Student: What is the target here, and which binder do we start from?
Target, a DUF7053 domain-containing protein from the fungus Diaporthe: MGRFEITYCGAIPAGVNKEKAVAVMHDHDGYFRAAEHYREHKELPDDSGSDHKVPSAIQARGAGSSPEVKIYSVRNEVPNPVFSSKVDTKYEVVDLVDGIWYRATSAMGVVNEGLWTVEEGSDGLQLSVSIQVECNVALKGLVKGQVQTGAEQIHKNLLAVMLK
Starting binder, a minibinder of 87 residues: GEEFEPKVYPIGNVIVYQESPRKVYVGIKKENEPVHYDSLGVAGFKELILTDEEIEELKRLAKEARENPENYHKFRDYVIKLIREKQ

Predicted starting complex, target first:
Amino acid sequence: MGRFEITYCGAIPAGVNKEKAVAVMHDHDGYFRAAEHYREHKELPDDSGSDHKVPSAIQARGAGSSPEVKIYSVRNEVPNPVFSSKVDTKYEVVDLVDGIWYRATSAMGVVNEGLWTVEEGSDGLQLSVSIQVECNVALKGLVKGQVQTGAEQIHKNLLAVMLK
Amino acid sequence: GEEFEPKVYPIGNVIVYQESPRKVYVGIKKENEPVHYDSLGVAGFKELILTDEEIEELKRLAKEARENPENYHKFRDYVIKLIREKQ
């Protein structure tokens, strides 16, 4: 298995307070819609993730005393010269005091864990993401480029939502 | 026996990921353009369930394409044929 991390950070525009920024991150429908090729999603039963375990470090940051894991099936549809690609990904999502954590399990053995954080810096609020990915070593270069581009696109779209 | 170890066939602008003995994911990019992917890294691939005969032919054409670049389009054309037949 190949493993890699990507990080991305950008300033949250002035006029958006932390409460608003965190509320945007806690809107799961809005989060999934921020992905460029999003088509649809549905919530899965709580027992759909019976073998999923939230890391203890993430549980400690959970919003509330007993962090709830929400489980979704998210469908993306990407155009291709020969066919339309429809891929379903299982998301496990936890609201954090200052953002969200997710674990996305996809086809071809790709596991993507993202940690989005709204942070107070010396120059104002910023939105950061750290994504840990596990995938087949032969796919690593391709997947890394796409995760980086996708994270930047989602970041931009989330900031646009925060400005509404 | 032994658990199936996934295999990847990156030949030209075609990527075939064999997840199990009969399940593959196929990605085809246009020359000079990347296959579109989202933050998940797997969009842009199509899942196919193939017969044992189709798997053997795919492996044969992949081997021929790796041994001689002139055979690349035989591999690509077969992958496209499978995509269209399995829709």

Tutor: DUF marks a domain of unknown function, and the sequence may be one domain of the protein. The site combines strands (V78 to K86, T89 to V110), helix residues A138 to I154, and loops such as E36 and H37. Much of it is greasy, with polar spots such as S85, N112 and Q146. In the starting model, the binder's Y17 and Y25 cover the target's M108, its F45 reaches M108 and L142, and its I80 and I83 meet V82. Everything here is computed: a structure prediction model's own rating of the interface, not a lab measurement, settles each outcome.

Student: Trial 1 makes two changes to the parent: I to S at position 28, in a strand, and K to L at position 30, in a loop. What happens?

Tutor: The modelled interaction is about as strong as before, so the parent stays. I28 has a backbone hydrogen bond to the target's N80 and lies against V82; S28 loses both and only grazes L142. K30 merely skims P81, and L30 has no lasting contact. Perhaps this edge contributes little to the prediction.

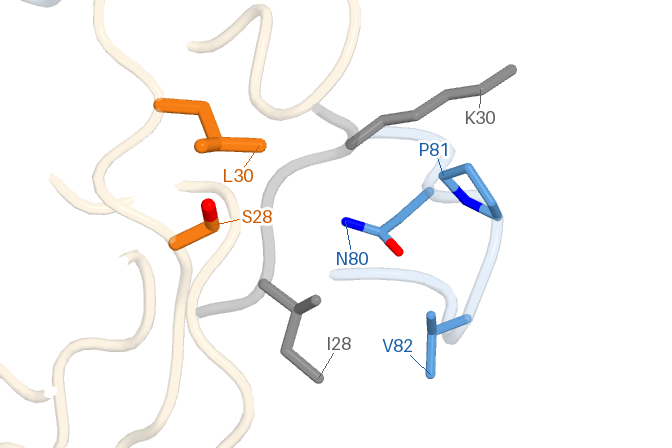
Changes I to S at position 28 and K to L at position 30 beside the target's N80, P81 and V82; old side chains gray, new ones orange, target residues blue. In every panel, a dashed line is a polar contact in that particular model; only those that persist from model to model count as bonds in the text.

Student: Trial 2 starts from the same parent: Y to R at position 25, in a strand, with Y to L at 37 and D to E at 38, both in a loop.

Tutor: This is computed to be unfavorable, and the parent stays. Y25 covers the target's A107 and M108, Y37 rests on Q146, and D38 only brushes N76. The model can't place the new version reliably, so its contacts can't be read. Charged R25 probably suits greasy A107 and M108 poorly, but the trial can't separate the three changes.

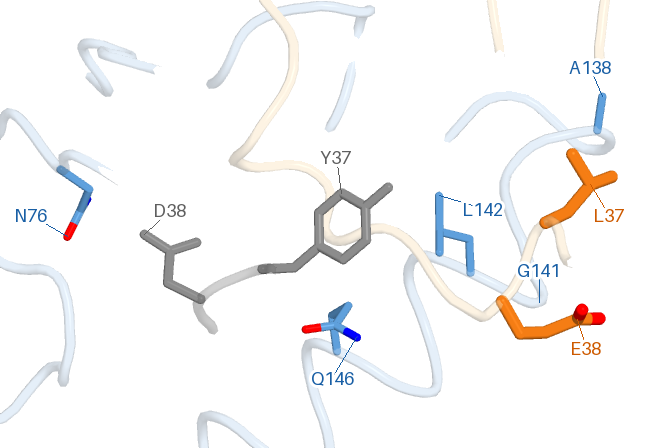
Changes Y to L at position 37 and D to E at position 38, laid onto the earlier pose near the target's N76, L142 and Q146.

Student: Trial 3 keeps an aromatic ring at 37, Y to F, and puts a bulky one at loop position 44, G to Y.

Tutor: The prediction hardly moves, and the parent stays. F37 keeps Q146 of the target, adds L142 and gains a backbone hydrogen bond to Q146. Y44 gives up G44's backbone hydrogen bond to S85 but lies against V78. Gains and losses may roughly cancel.

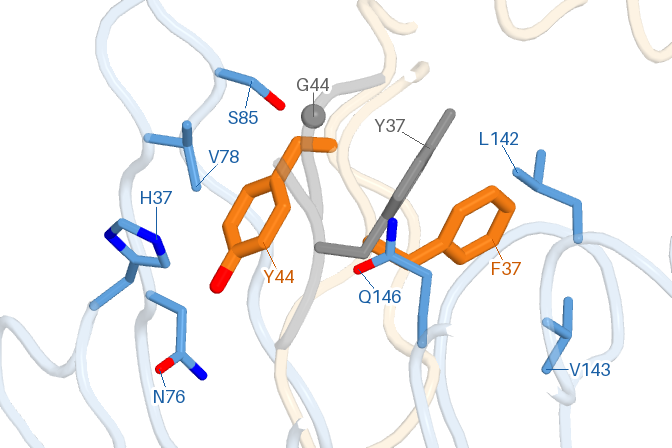
Changes Y to F at position 37 and G to Y at position 44, with the target's V78, S85, L142 and Q146.

Student: Trial 4 changes three residues of that parent: Y to F at 17 and Y to L at 25, both in strands, and F to E at loop position 45.

Tutor: The modelled interaction gets weaker, so none is kept. Y17's side chain hydrogen-bonds to the backbone of the target's M108 and touches M108, N136 and L139. F45 has a backbone hydrogen bond to S85 and covers M108 and L142. The new pose is unreliable. A charged E45 beside M108 and L142 is a likely problem, though the blame can't be assigned.

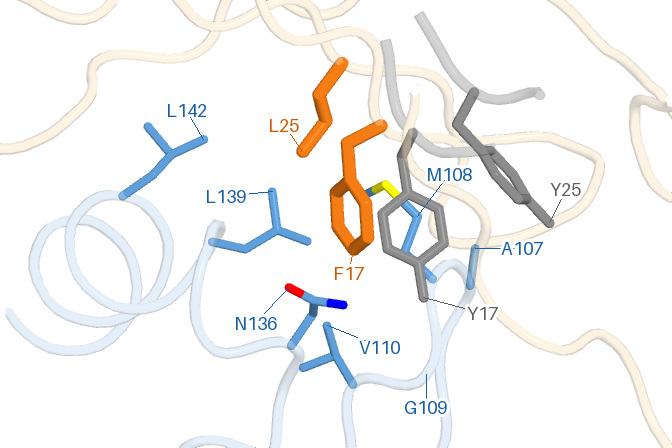
Changes Y to F at position 17 and Y to L at position 25, laid onto the earlier pose around the target's A107, M108, N136 and L139.

Student: Trial 5 tries I to N at position 28 and K to H at position 46, both in strands.

Tutor: No real change is predicted, and the parent stays. N28 loses I28's contacts with the target's N80 and V82, while position 46 swaps F83 for S85. The whole binder also shifts: V42 leaves M108 and V110 for F83, G44 loses its backbone bond to S85, and I15 gains L139. With so much moving, the contacts don't single out a cause.

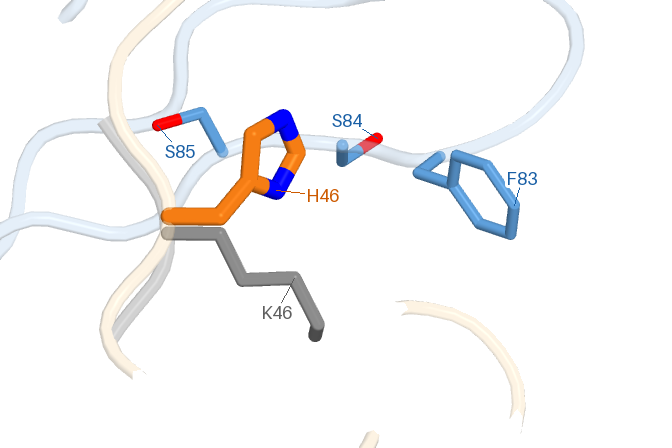
Change K to H at position 46, near the target's F83, S84 and S85.

Student: Trial 6 combines P to K at position 10, in a strand, with V to M at 35 and S to I at 39, both in loops.

Tutor: It is computed to be favorable, and all three changes enter the new parent. K10 has no steady contact and M35, like V35, just grazes the target's Q146. I39 keeps S39's backbone hydrogen bond to N112 and adds I131, A151 and I154. Y17 loses its bond to M108's backbone. The greasy contacts of I39 are a plausible source of the gain, but it isn't isolated.

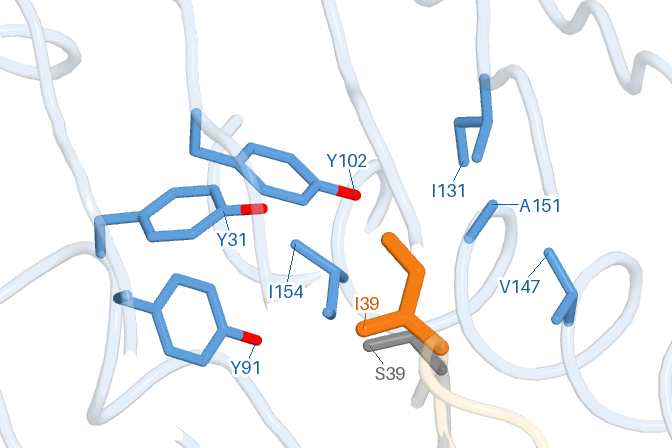
Change S to I at position 39, among the target's I131, A151 and I154.

Student: On that new parent, trial 7 makes Y to P at position 25 and Q to A at position 87, at the chain's end.

Tutor: The prediction turns unfavorable, and the parent stays. P25 still meets the target's M108 but loses A107. Q87 only brushed F83, and A87 has no steady contact. L40 gains N76, while F45 loses its backbone bond to S85. The smaller, ringless P25 probably covers less of the surface.

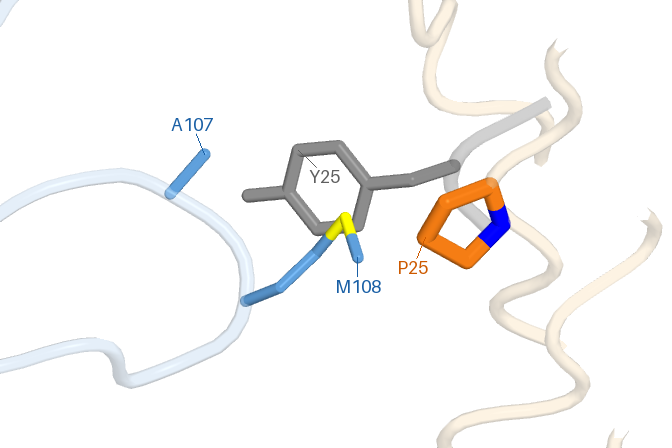
Change Y to P at position 25, beside the target's A107 and M108.

Student: Trial 8 changes I to Q at 15 and E to R at 19, both in a strand, plus K to R at 30.

Tutor: The modelled interaction becomes much weaker, and the parent stays. In the parent, I15 lightly meets the target's L142, E19 lies near M108 and G109, and K30 sits against P81. The new version has no trustworthy placement. R30 keeps its charge, so polar Q15 or the reversed charge at 19 seems the likelier trouble, without proof.

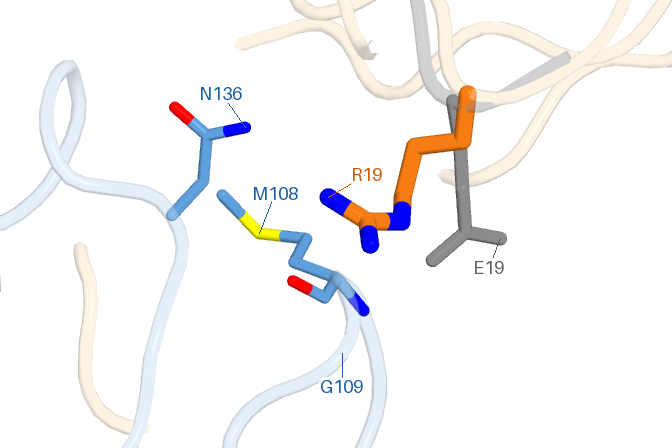
Change E to R at position 19, laid onto the earlier pose near the target's M108, G109 and N136.

Student: Trial 9 makes M to I at position 35 and L to P at position 40, another loop residue.

Tutor: It is computed to be unfavorable; the parent stands. I35 still only grazes the target's Q146. L40 touches T89 and N112, whereas P40 touches T89 and Y91. Y17 regains its bond to M108's backbone, but I39 loses I131. These modest shifts don't clearly explain the drop.

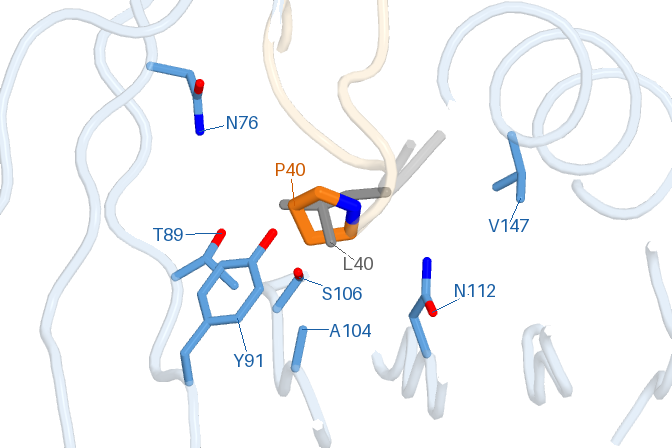
Change L to P at position 40, near the target's T89, Y91 and N112.

Student: Trial 10 puts a charge at position 8, V to E, in a strand, and swaps I to L at position 80, in a helix.

Tutor: The modelled interaction weakens, and the parent stays. V8 rests on the target's A138 and L139, and I80 on V82; the new pose is too uncertain to read. Since I and L are both greasy, the charge at 8 against A138 and L139 is the likelier cause.

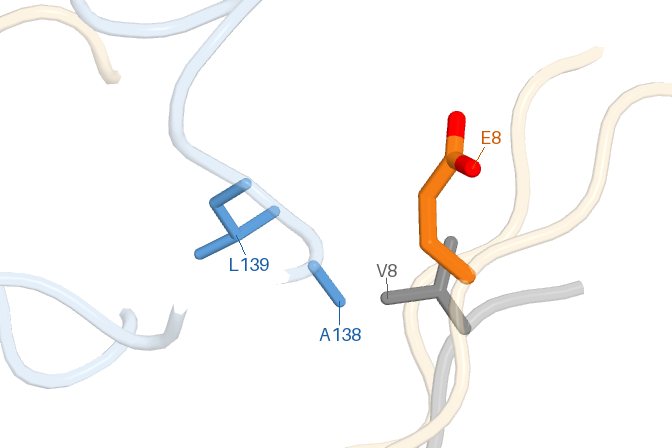
Change V to E at position 8, beside the target's A138 and L139.

Student: Trial 11 returns to two loop positions, with M to Q at 35 and L to A at 40.

Tutor: The prediction improves, and both changes join the parent. Q35 makes a backbone hydrogen bond to the target's H37. A40 keeps T89 but loses N112. Elsewhere, side chains of K10 and Y17 hydrogen-bond to the backbones of A138 and M108, while I28 leaves V82. The added polar contacts may outweigh the smaller side chain at 40.

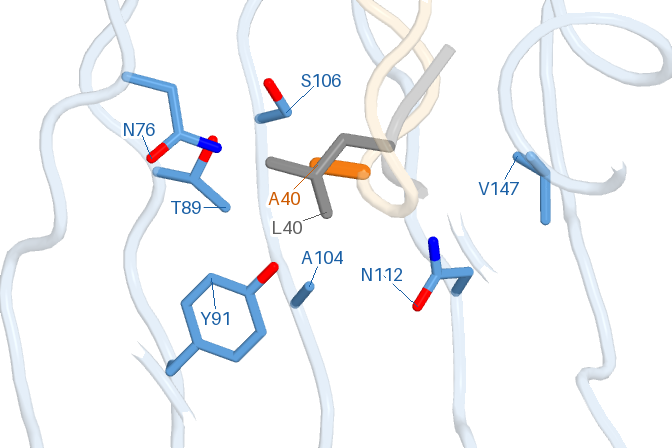
Change L to A at position 40, with the target's T89, Y91 and N112.

Student: Trial 12 alters one loop of this parent three times: Y to L at 37, G to R at 41 and V to E at 42.

Tutor: The modelled interaction gets far weaker, so the parent stays. Y37 hydrogen-bonds to the target's E36 and also touches Q146, T149, G150 and Q153. G41 lies lightly by V143 and V147. V42 meets V87, S106 and V110, with a backbone bond to Q146. The new placement is unreliable; a charged E42 near V87 and V110 probably hurts, but the three came together.

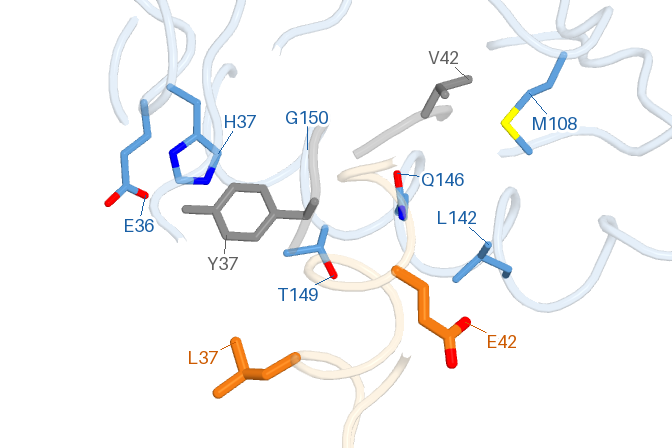
Changes Y to L at position 37 and V to E at position 42, laid onto the earlier pose near the target's E36, M108, Q146 and T149.

Student: Trial 13 makes V to L at 8, A to N at 40 and F to Y at 45.

Tutor: This is computed to be favorable, and all three are carried forward. L8 keeps the target's A138 and adds L142. N40 hydrogen-bonds to Y91 and N112, where A40 only touched T89. Y45 keeps its backbone bond to S85 and its contact with M108, but leaves L142. E19 gains a bond to G109's backbone; K10, Y17 and Y37 each lose one. Polar N40 suits its polar neighbors, though the credit is shared.

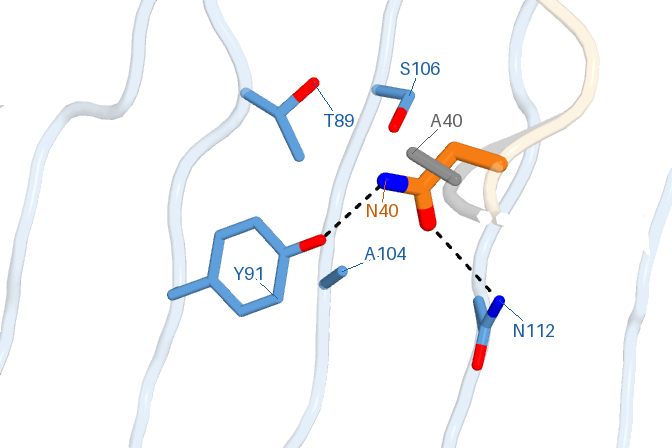
Change A to N at position 40, with the target's T89, Y91 and N112.

Student: Trial 14 tries Y to I at position 17 and takes position 45 back from Y to F.

Tutor: The prediction falls sharply, and the parent stays. I17 keeps the target's M108 and L139 and even adds L142. F45 keeps its backbone bond to S85 but trades M108 for L142. D38 gains a bond to N76, while E19 loses G109 and L8 loses A138. Losing two tyrosines may matter, but the contacts don't account for so large a drop.

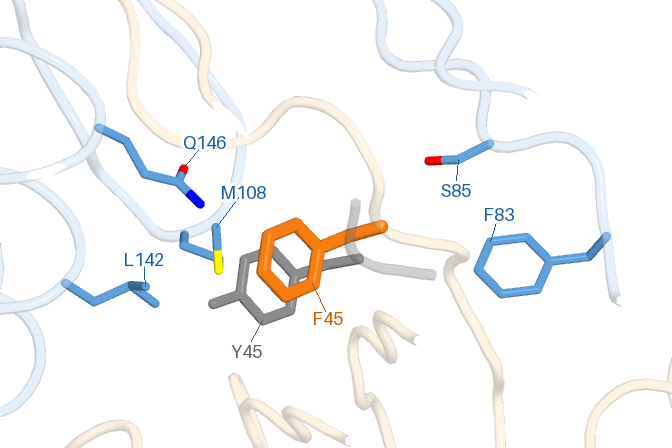
Change Y to F at position 45, near the target's S85, M108 and L142.

Student: Trial 15 uses Y to F at both 17 and 45, with N to P at 40.

Tutor: Again the modelled interaction is far weaker, and the parent stays. F17 adds the target's N136, and F45 adds L142. P40 touches Y91, A104 and N112 but loses N40's hydrogen bonds to Y91 and N112. E19 also loses M108 and G109. Fewer polar contacts may explain part of it.

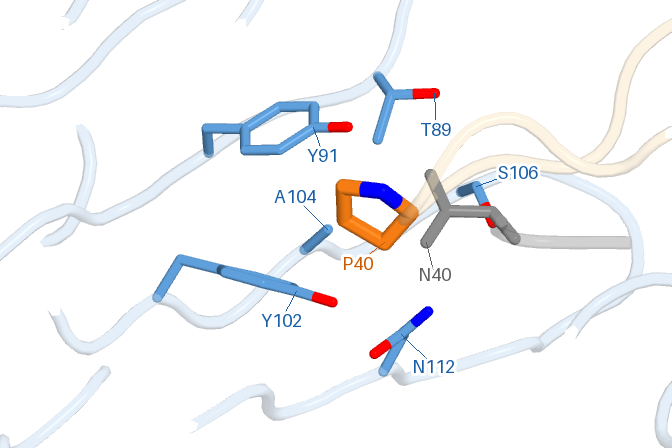
Change N to P at position 40, among the target's Y91, A104 and N112.

Student: Trial 16 pairs Y to F at 17 with I to L at 28 and V to A at 42.

Tutor: It comes out unfavorable, and the parent stays. F17 again adds the target's N136, and L28 settles on V82 and F83. A42, however, touches only A107, where V42 reached V87, S106, M108 and V110. E19 loses M108 and G109 too. The smaller side chain at 42 probably costs greasy contact.

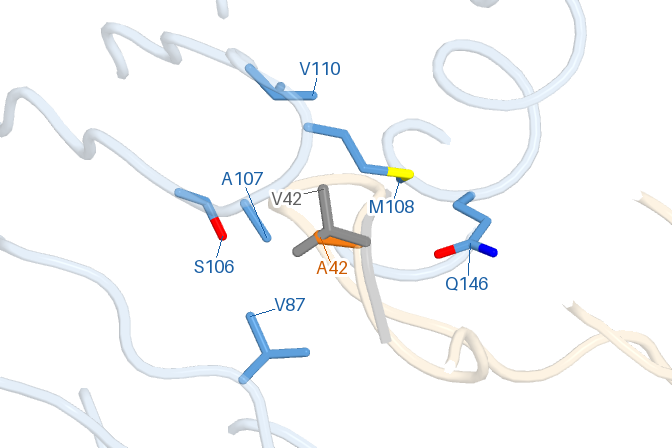
Change V to A at position 42, near the target's V87, A107, M108 and V110.

Student: Trial 17 makes Y to W at position 17 and K to L at position 46.

Tutor: The modelled interaction gets stronger, and both changes are kept. W17 holds the target's M108 and L139 and adds N136 and A138. L46 stays on F83, as K46 did. I28 gains F83, and D38 gains Q146 with a backbone hydrogen bond, while P6, L8 and E19 each lose a contact. Large, aromatic W17 probably helps by covering more surface, but L46 may share the credit.

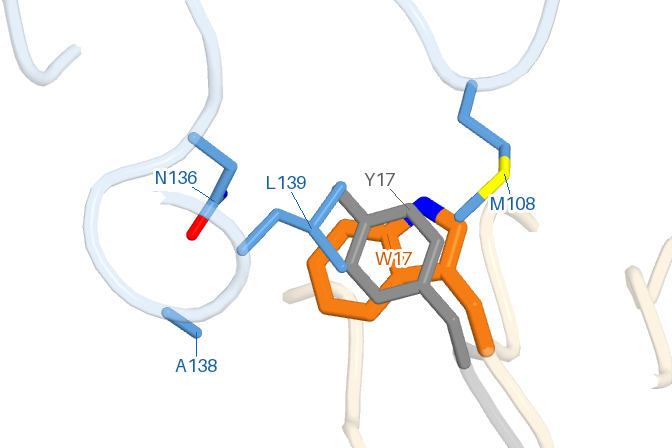
Change Y to W at position 17, against the target's M108, N136, A138 and L139.

Student: So which design is the overall best?

Tutor: The one from trial 17, predicted to be far better than the start. It carries L8, K10, W17, Q35, I39, N40, Y45 and L46. Whether it really binds is unknown.
Overall best binder: GEEFEPKLYKIGNVIVWQESPRKVYVGIKKENEPQHYDINGVAGYLELILTDEEIEELKRLAKEARENPENYHKFRDYVIKLIREKQ

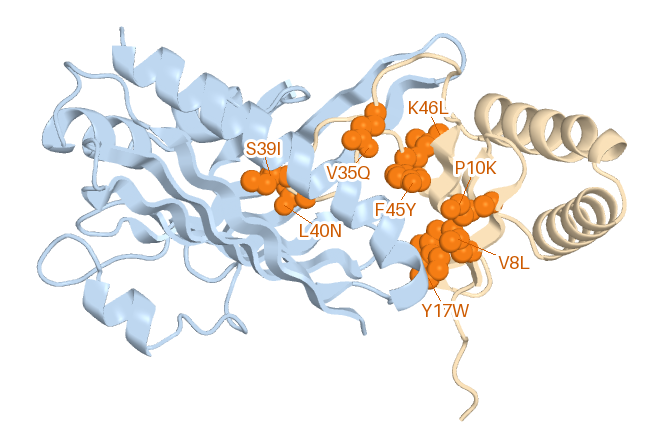
The whole complex, target pale blue and binder pale orange, with the side chains that differ from the start as orange spheres.

Student: What does this target want from a binder?

Tutor: The predictions favor broad aromatic cover at 17 and 25, over the target's M108 and its neighbors. W17 sits in the best design; F or I at 17, and R, L or P at 25, appear only in weaker trials, always with other changes. Position 37 tolerates Y or F, while L occurs only in losing combinations.

Greasy side chains suit 8 (by A138 and L142), 39 (by I131, A151 and I154) and 42 (by M108 and V110), where shrinking V to A coincides with a loss. Position 40 favors N, which can hydrogen-bond to Y91 and N112; P falls short there twice. Y45 looks better than F45, though never tested alone. Position 28 is more forgiving: S and N pass without much effect.

Above all, avoid putting new charges against the greasy surface: E at 8, 42 or 45 and R at 25 all fall in weaker trials, as does reversing the charge at 19. Since every trial combines changes, these are leanings to test one at a time.